# Seventeen variants of a nanobody against a PAAR domain protein

The target is a PAAR domain-containing protein from Pseudomonas, possibly just one domain of it.

Target sequence: MAYAVREGDPTSTGGFVISASGTQLIEERRLARMGDPVWCPACEKVGYIAQGNPTFIDEYVAVATHGHEVQCDCDRGTHTLIASQQSHAADMDAAIEIPPDMATEAKLRAEKMTQARKAG

Starting nanobody, numbered sequentially rather than by an antibody scheme: EVQLVESGGGVVQPGGSLRLSCAASGFTGSIEEMYWYRQAAGIERELIASIASEIFISYVDSVKGRFTISRDNSENTMYLQMNSLRAEDTGLYYCASDILGAGRPWGSYEEYWGQGTLVTVSS

Predicted complex (target, then binder):
């Protein structure tokens, strides 16, 4: 269902949520929200959470829930989040797209993290 | 006010070890990414290691296997364990972090830098 995604949760391409910006902890891990960075091993780059649940808001930012999309270089709809817990869910299974201004910041952060990794 | 303070630099012989620390203070949110840079005389500052989480760590090739980055979130402190030091590791070592502005759950990142700690590797 619409279970909340957290830091470290896996994704459909074999990636994971690198860090989560939520203000709440669920079973000792932070809630992931729109814009948070996600590792994509298929693209070998850092992407970002591109959707959030409008019925579950954490400090003005929608929390990511199971099945929400990650923006990376994969085909649209193929990189999705997998929630690892079932104790907290949004009221409805719903999605909104990340607003453009938030997407711009998320992309810049993800690109900086990708470049830091490639500097090796 | 946000401050990053490096410590642990010093003079060491080739093959020796040093442990650098970077303590962060003066912020209200969480620190998401932290970095170590170094700068040798006459050369631009280079990124040498980064940590976003315990499972997302990067190193440049020249320090892989010799340097280890780690982070203690309970103390807001990042470490760089430097082993098998070489003369070319001599330089000023900076920690840096990108932190979201206070009171803004999503917005512009601000880049913060420490003052640096000097590492000298000499025979």
């Amino acid at each position: 269902m619409a279970y909340a995604v957290r830091e470290g949760d896996p994704t459909s391409t074999g990636g994971f949520v690198i860090s989560a910006s939520g203000t709440q902890l669920i079973e000792e891990r932070r809630l992931a929200r729109m814009g948070d960075p996600v590792w994509c091993p298929a693209c070998e780059k850092v992407g970002y959470i591109a959707q959030g649940n409008p019925t579950f808001i954490d400090e003005y930012v929608a929390v990511a829930t199971h099945g929400h999309e990650v923006q990376c270089d994969c085909d649209r709809g193929t990189h999705t989040l997998i929630a690892s817990q079932q104790s907290h869910a949004a009221d409805m299974d719903a999605a909104i797209e990340i607003p453009p201004d938030m997407a711009t910041e998320a992309k810049l952060r993800a690109e900086k993290m990708t470049q830091a990794r490639k500097a090796g | 006010e946000v401050q990053l303070v490096e410590s642990g630099g010093g003079v060491v012989q080739p093959g020796g070890s040093l442990r650098l620390s970077c303590a962060a203070s003066g912020f209200t949110g969480s620190i998401e990414e932290m970095y170590w840079y170094r700068q040798a005389a006459g050369i631009e500052r280079e990124l040498i290691a980064s940590i976003a989480s315990e499972i997302f760590i990067s190193y440049v090739d020249s320090v892989k296997g010799r340097f280890t980055i780690s982070r203690d979130n309970s103390e807001n402190t990042m470490y760089l364990q430097m082993n098998s030091l070489r003369a070319e590791d001599t330089g000023l070592y900076y920690c840096a972090s990108d932190i979201l502005g206070a009171g803004r759950p999503w917005g512009s990142y601000e880049e913060y830098w420490g003052q640096g700690t000097l590492v000298t590797v000499s025979s």

Every structure and outcome below is a computed prediction, and none has been measured in an experiment.

Trial 1. Phe56→Arg, Ile57→Leu and Asp98→Phe in the binder greatly weaken predicted affinity for the target. In the starting design, Phe56 of CDR2 nestles among the target's Phe16, Ile18, Trp39, Val46, Met113 and Arg117, while Ile57 only grazes that arginine. Asp98 of CDR3 forms a salt bridge with target Lys112. The variant cannot be placed reliably, but burying a charge in a mostly greasy pocket and removing a salt bridge are both plausible costs. The starting design remains the parent, the best so far, on which swaps are made until a variant beats it.

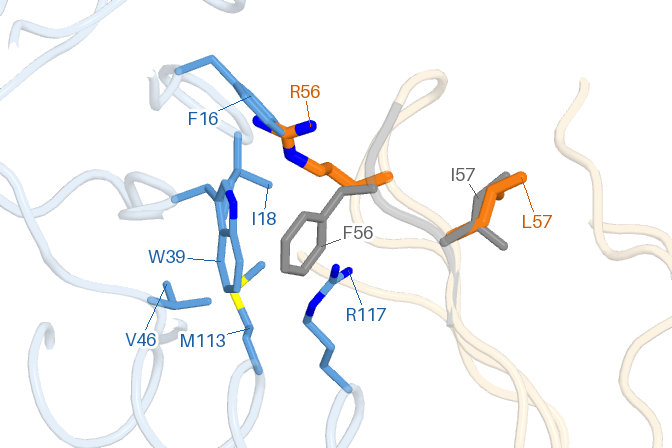
Phe56→Arg and Ile57→Leu laid onto the parent's pose near target Phe16, Ile18, Trp39 and Arg117, with old side chains gray, new ones orange and target residues blue. Only one of the repeated predictions is pictured each time, with dashes for its possible hydrogen bonds; some don't hold up in repeat predictions, and the text doesn't count them.

Trial 2. What Glu33→Tyr and Trp106→Tyr produce is weaker predicted binding. The parent's Glu33, in CDR1, rests against target Met113, and its Trp106, in CDR3, lies across target Gly35, Met102, Glu105 and Ala106. The new contacts are uncertain. Tyrosine may cover that patch less well than the larger tryptophan, though the lost charge at binder position 33 could matter too.

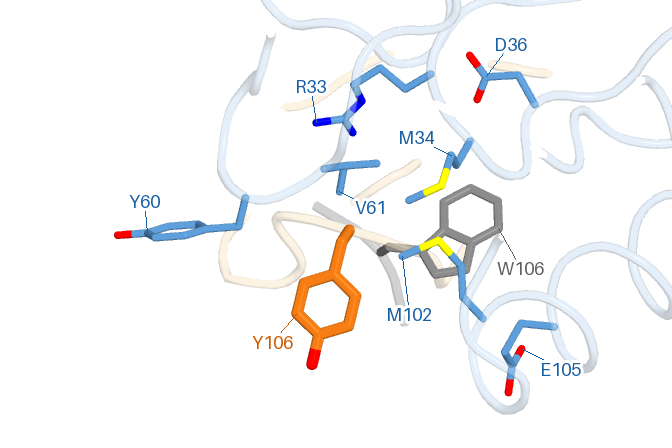
Trp106→Tyr among target Arg33, Tyr60, Met102 and Glu105.

Trial 3. Given Glu33→Phe and Ser53→Val, modelled binding drops. Binder Glu33, which lies against target Met113, again trades its charge for a ring, while Ser53 of CDR2, which brushes target Ile18, loses its hydroxyl. Both swaps might seem to suit such nonpolar neighbors, and there is no trustworthy structure to show why the pair does not.

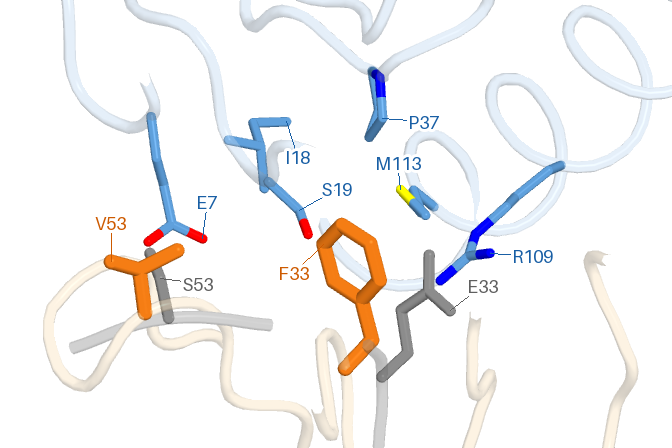
Glu33→Phe and Ser53→Val beside target Ile18, Ser19, Arg109 and Met113.

Trial 4. Ala52→Tyr, Ile57→Thr and Tyr109→Met versus the parent: a large predicted advantage to the parent. There, Tyr109 of CDR3 leans on target Arg109 and hydrogen-bonds to it, a role for which methionine has neither ring nor hydroxyl. In CDR2, Ala52 sits lightly against target Ile18 and Met113, and Ile57 against target Arg117. A tyrosine may crowd the space that alanine fits, although the variant's placement is too uncertain to tell.

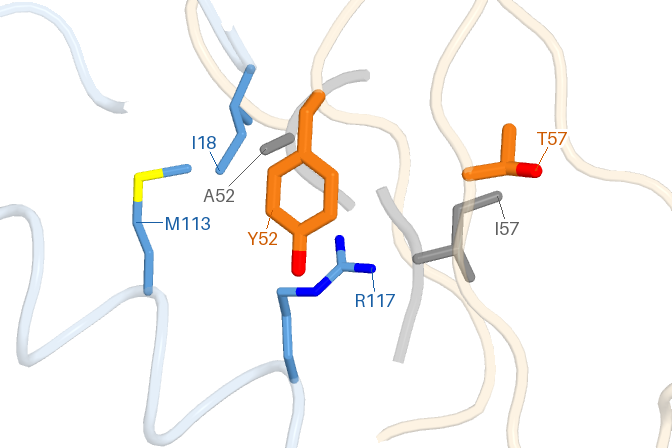
Ala52→Tyr and Ile57→Thr with target Ile18, Met113 and Arg117.

Trial 5. Trp106→Ser, Gly107→Lys and Tyr109→Phe, all in CDR3, weaken computed affinity. Serine has little of the surface that Trp106 spreads over target Met102 and its neighbors, and phenylalanine lacks the hydroxyl that Tyr109 can offer target Arg109. Binder Gly107 only skims target Glu105. With no dependable pose for the variant, the lost packing and hydrogen bonding are suspects only.

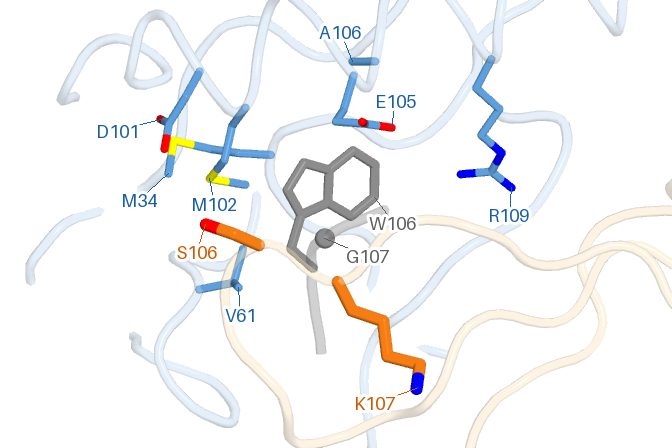
Trp106→Ser and Gly107→Lys near target Met102, Glu105, Ala106 and Arg109.

Trial 6. The predicted result of Tyr35→Glu, Ser53→Asn and Ser58→Thr is weaker binding. In the parent, Tyr35 of CDR1 lies against target Lys112, Ser53 is at the edge of target Ile18, and Ser58 of CDR2 meets target Arg117. Glutamate could in principle pair with the lysine, but it gives up a flat ring suited to lysine's long hydrocarbon stem. No clear pose emerges to test that idea.

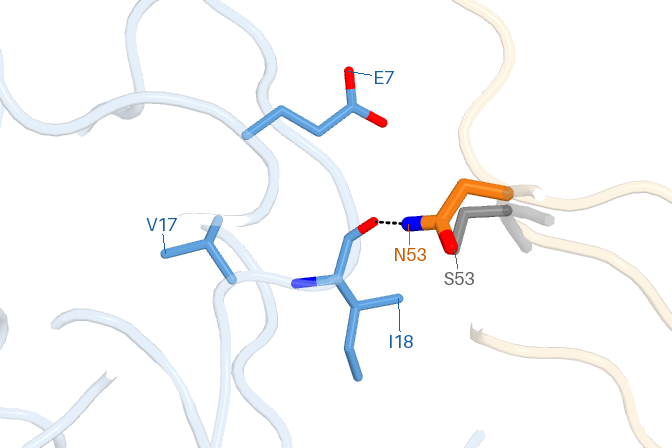
Ser53→Asn next to target Glu7, Val17 and Ile18.

Trial 7. With Ser58→Asn, Gly101→Pro and Gly107→Ile, predicted binding rises sharply. Where Ser58 simply rests on target Arg117, Asn58 hydrogen-bonds to it and also reaches Ala116 on the same target helix. In CDR3, position 101 makes no lasting contact before or after, and Ile107 skims target Glu105 as the glycine does. The longer reach of the amide is the visible gain, but replacing flexible glycines may also steady the loop, so no single swap gets the credit. All three carry forward into the new parent.

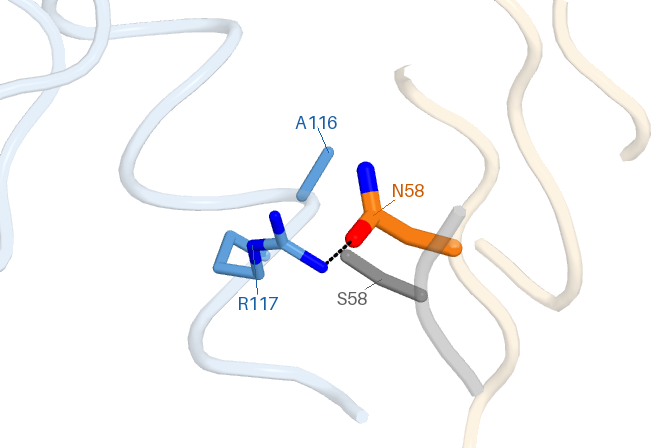
Ser58→Asn beside target Ala116 and Arg117.

Trial 8. Set Tyr35→Val, Asp98→Pro and Glu111→Ile against the parent, and the computed advantage goes heavily to the parent. All three original residues converge on target Lys112: Tyr35 lies against it, while Asp98 and Glu111 of CDR3 form salt bridges with it. The variant has no reliable pose, but its nonpolar replacements would probably leave the lysine's charge without a partner on the binder.

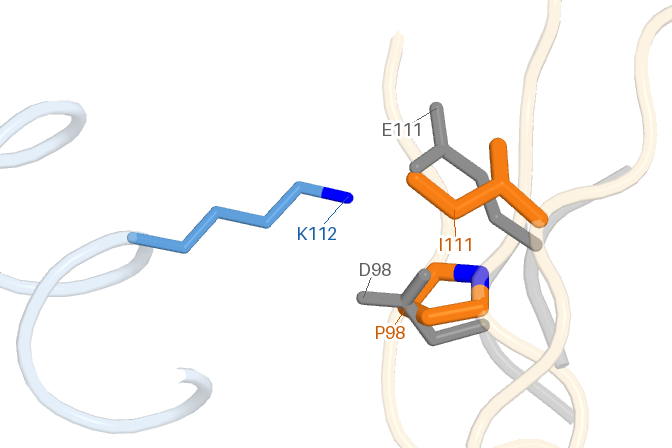
Glu111→Ile and Asp98→Pro laid onto the parent's pose around target Lys112.

Trial 9. Ser50→Asn, Tyr59→Gln and Pro105→Ile greatly reduce expected affinity. The parent's residues make only glancing contacts: in CDR2, Ser50 with target Ala116 and Tyr59 with target Ala119 and Gly120, and in CDR3, Pro105 with target Tyr60. These do not explain so large a loss, and the variant's own contacts are unresolved.

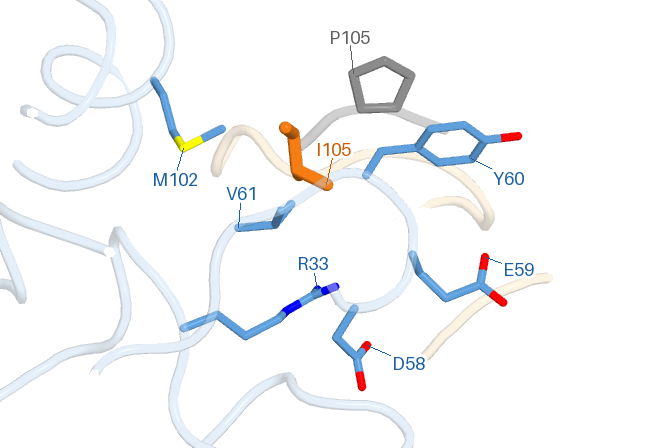
Pro105→Ile laid onto the parent's pose near target Arg33, Glu59, Tyr60 and Val61.

Trial 10. What Ala52→Tyr and Ser108→Arg yield is much weaker modelled binding. Binder Ala52 lightly touches target Ile18, Ser19 and Met113, whereas Tyr52 presses on Met113. In CDR3, Ser108 sits snugly against target Glu105, but Arg108 hardly meets it and forms no salt bridge despite the opposite charge. One or both sites may be better suited to a small side chain.

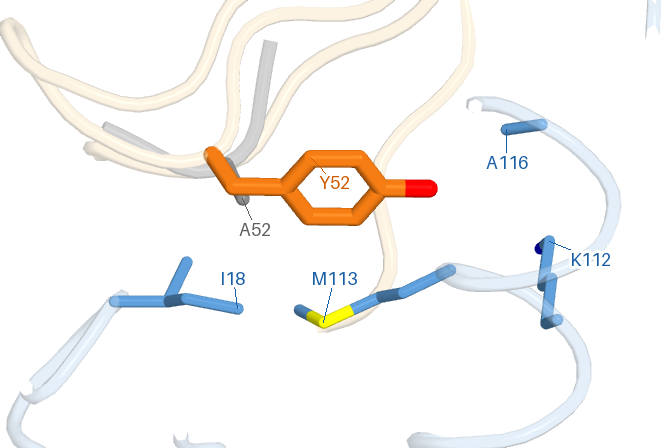
Ala52→Tyr among target Ile18, Lys112, Met113 and Ala116.

Trial 11. Given Ile55→Leu and Leu100→Asp, predicted binding falls steeply. Ile55 of CDR2 lies against Phe16 on a target strand, and Leu100 of CDR3 grazes target Ser21 and Arg33. Leucine branches differently from isoleucine and may fit the ring less well, or the new charge may disturb CDR3. Without a credible pose, both remain guesses.

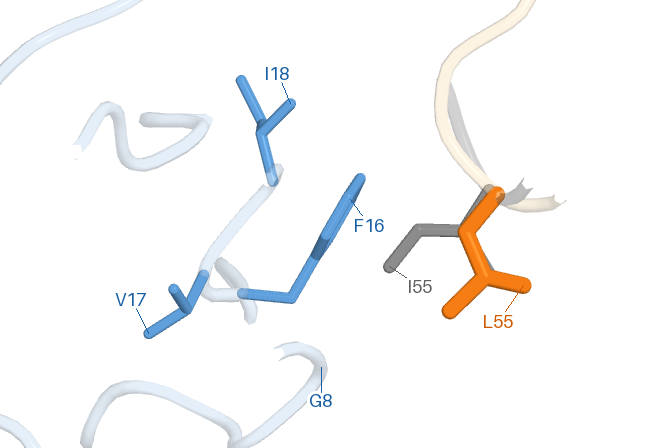
Ile55→Leu laid onto the parent's pose by target Gly8, Phe16, Val17 and Ile18.

Trial 12. Asn58→Gln and Trp106→Phe versus the parent: the parent is far ahead in predicted binding. Gln58 still touches target Arg117 but loses asparagine's hydrogen bond to it and its contact with target Ala116. Phe106 keeps target Met102 but lets go of target Glu105. Framework Lys64 also loses its hydrogen bond to the backbone of target Gly120. Both swaps preserve chemical class, which suggests that exact length or size matters at one site or both.

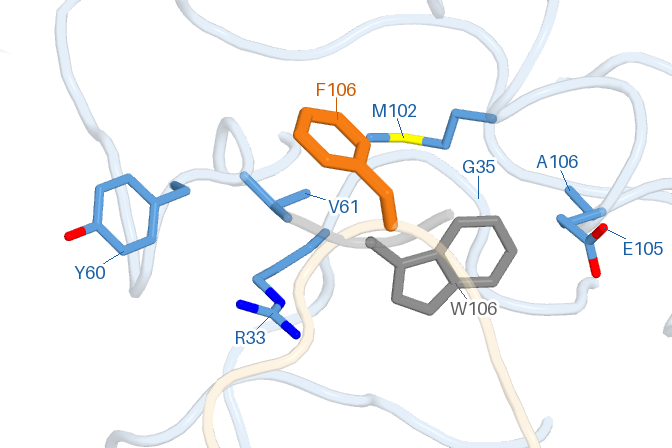
Trp106→Phe with target Tyr60, Met102, Glu105 and Ala106.

Trial 13. Tyr35→Gln and Pro105→Ile weaken computed affinity by a wide margin. Compared with proline's faint touch on target Tyr60, Ile105 settles against target Tyr60 and Ile96, and its backbone hydrogen-bonds to that of target Ala62. However, Gln35 keeps little of tyrosine's contact with target Lys112, and binder Glu33 loses the salt bridge it makes to target Arg109 in this parent. The losses along the target helix seem to outweigh the gains.

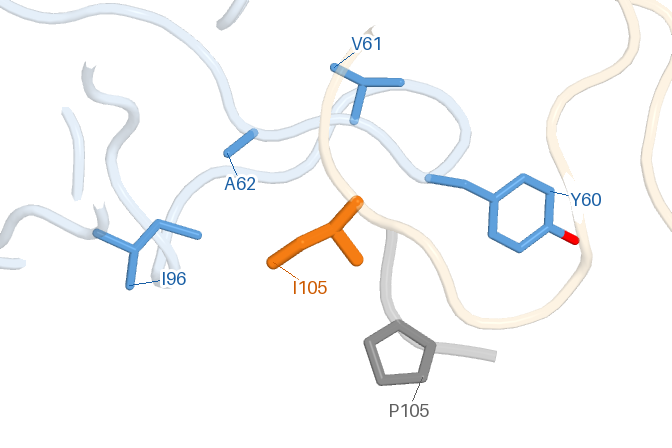
Pro105→Ile near target Tyr60, Val61, Ala62 and Ile96, with the parent laid onto the variant's pose.

Trial 14. What Ser30→Tyr and Leu100→Pro produce is tighter predicted binding. Ser30 of CDR1 scarcely reaches target Arg30, whereas Tyr30 lies against it and hydrogen-bonds both to it and to the backbone of target Ala20. Binder Glu32 gains a hydrogen bond to target Ser19 and contact with target Ser21, though it also nears the like-charged target Asp36. Pro100 gives up leucine's light contacts, so any benefit from it is probably through loop shape. The tyrosine offers the more direct explanation, but it is not tested alone. Both swaps join the parent.

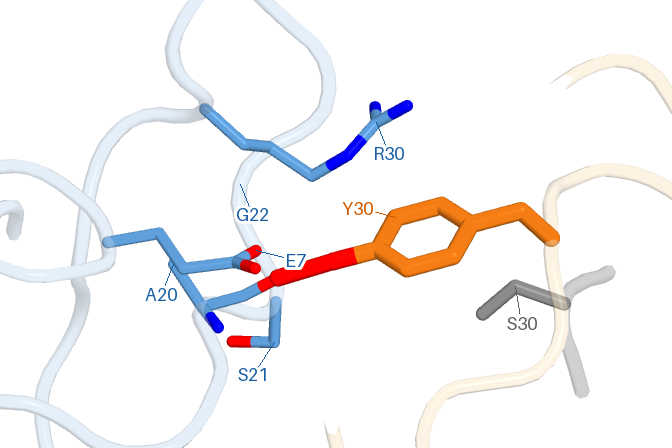
Ser30→Tyr beside target Ala20, Ser21 and Arg30.

Trial 15. With Ala52→Phe and Pro105→Phe, expected binding drops. Phe52 replaces alanine's light touches with firm contact on target Met113 and Ala116, and Phe105 rests on target Tyr60, as the proline now does. Elsewhere, binder Glu32 draws away from target Ser21 and Asp36, and binder Trp106 loses contact with target Pro99. The added bulk may be nudging the rest of the interface out of place.

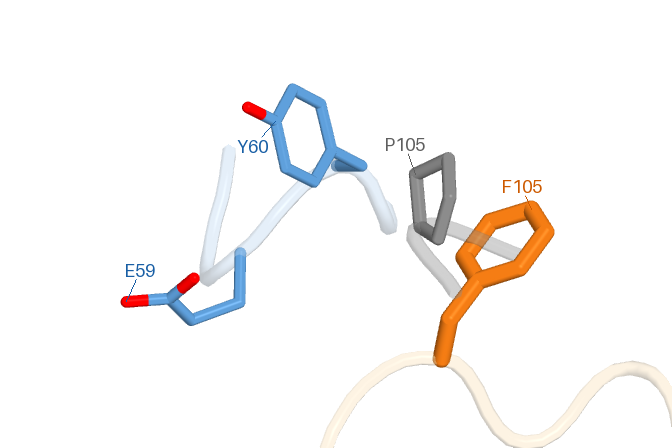
Pro105→Phe next to target Glu59 and Tyr60.

Trial 16. Tyr30→Asp and Glu33→Gln against the parent: a large modelled advantage to the parent. Aspartate could complement target Arg30 in charge, but it lacks the ring and reach with which Tyr30 spans that residue and target Ala20. Glutamine keeps the shape of binder Glu33 but cannot form its salt bridge to target Arg109. Either loss could contribute, as the variant's placement is uncertain.

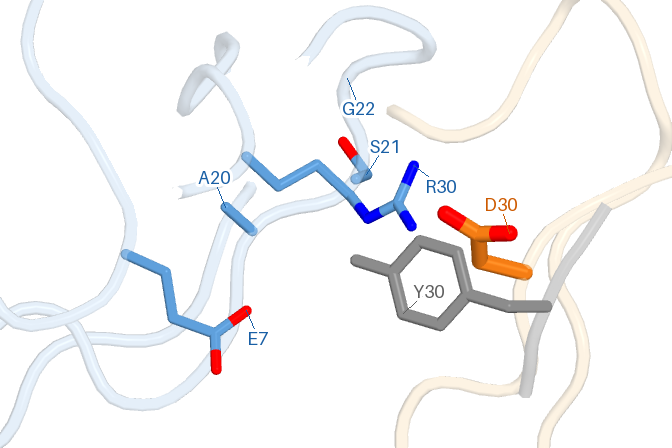
Tyr30→Asp laid onto the parent's pose near target Ala20, Ser21 and Arg30.

Trial 17. Glu32→Asp, Pro100→Gln and Ile107→Gly lower predicted affinity. Glu32 of CDR1 hydrogen-bonds to target Ser19 and forms a salt bridge with target Arg109, while Asp32, a carbon shorter, only brushes the arginine. Gln100 grazes target Ser21 and Arg33, and Gly107 gives up isoleucine's contact with that same Arg33. Binder Glu33 and Trp106 also lose packing on target Arg109 and Pro99, respectively, although binder Lys64 regains its hydrogen bond to target Gly120. Shorter reach and a looser CDR3 are both plausible causes, and the parent stands.

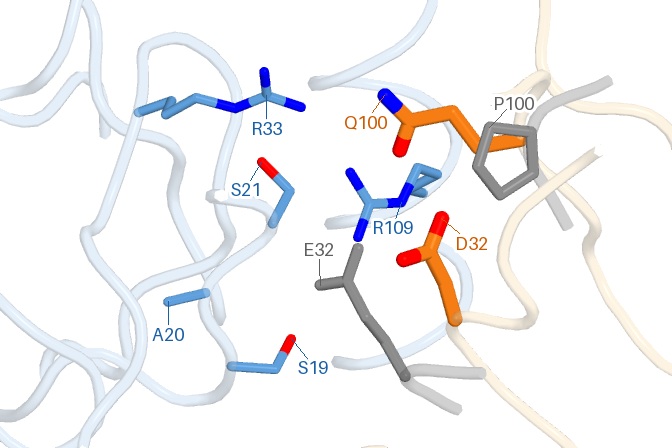
Glu32→Asp and Pro100→Gln with target Ser19, Ser21, Arg33 and Arg109.

The best design overall is the variant from trial 14, which is predicted to bind far better than the start. It carries Ser30→Tyr, Ser58→Asn, Leu100→Pro, Gly101→Pro and Gly107→Ile.

Final sequence: EVQLVESGGGVVQPGGSLRLSCAASGFTGYIEEMYWYRQAAGIERELIASIASEIFINYVDSVKGRFTISRDNSENTMYLQMNSLRAEDTGLYYCASDIPPAGRPWISYEEYWGQGTLVTVSS

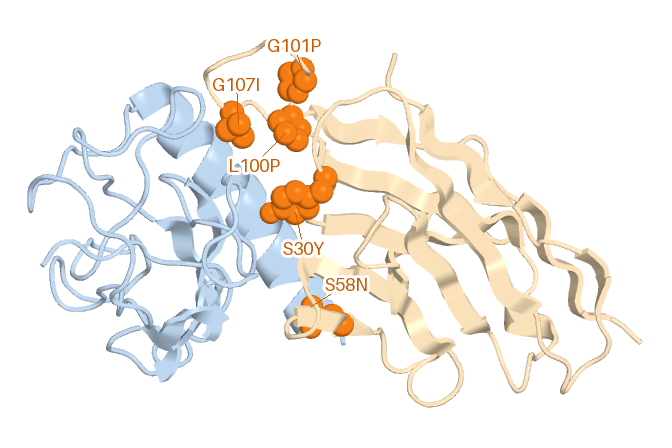
The final complex, with the target pale blue, the binder pale orange and the side chains that differ from the start as orange spheres.

So what does this target want? Every trial combines swaps, so preferences at single positions are inferences. The predictions favor a binder that meets the target's positively charged helix with acids and polar aromatics: Glu32, Glu33 and Tyr109 around target Arg109, and Asp98, Glu111 and Tyr35 around target Lys112. Farther along, an amide of asparagine's length at binder position 58 suits target Arg117. They also favor hydrophobic side chains at binder positions 55 and 56 for the patch around target Phe16, a broad tryptophan at 106 for target Met102, and a tyrosine at 30 to reach target Ala20 and Arg30. The binder's Pro100, Pro101 and Ile107 may help by stiffening CDR3.

The predictions go against variants that strip away those acids, put a charge at binder position 56, shrink Trp106, or replace Ala52 or Pro105 with something bulkier. Even close substitutes, such as aspartate at 32 or glutamine at 58, call for caution, and a new contact seems to count for little when established ones are lost along with it.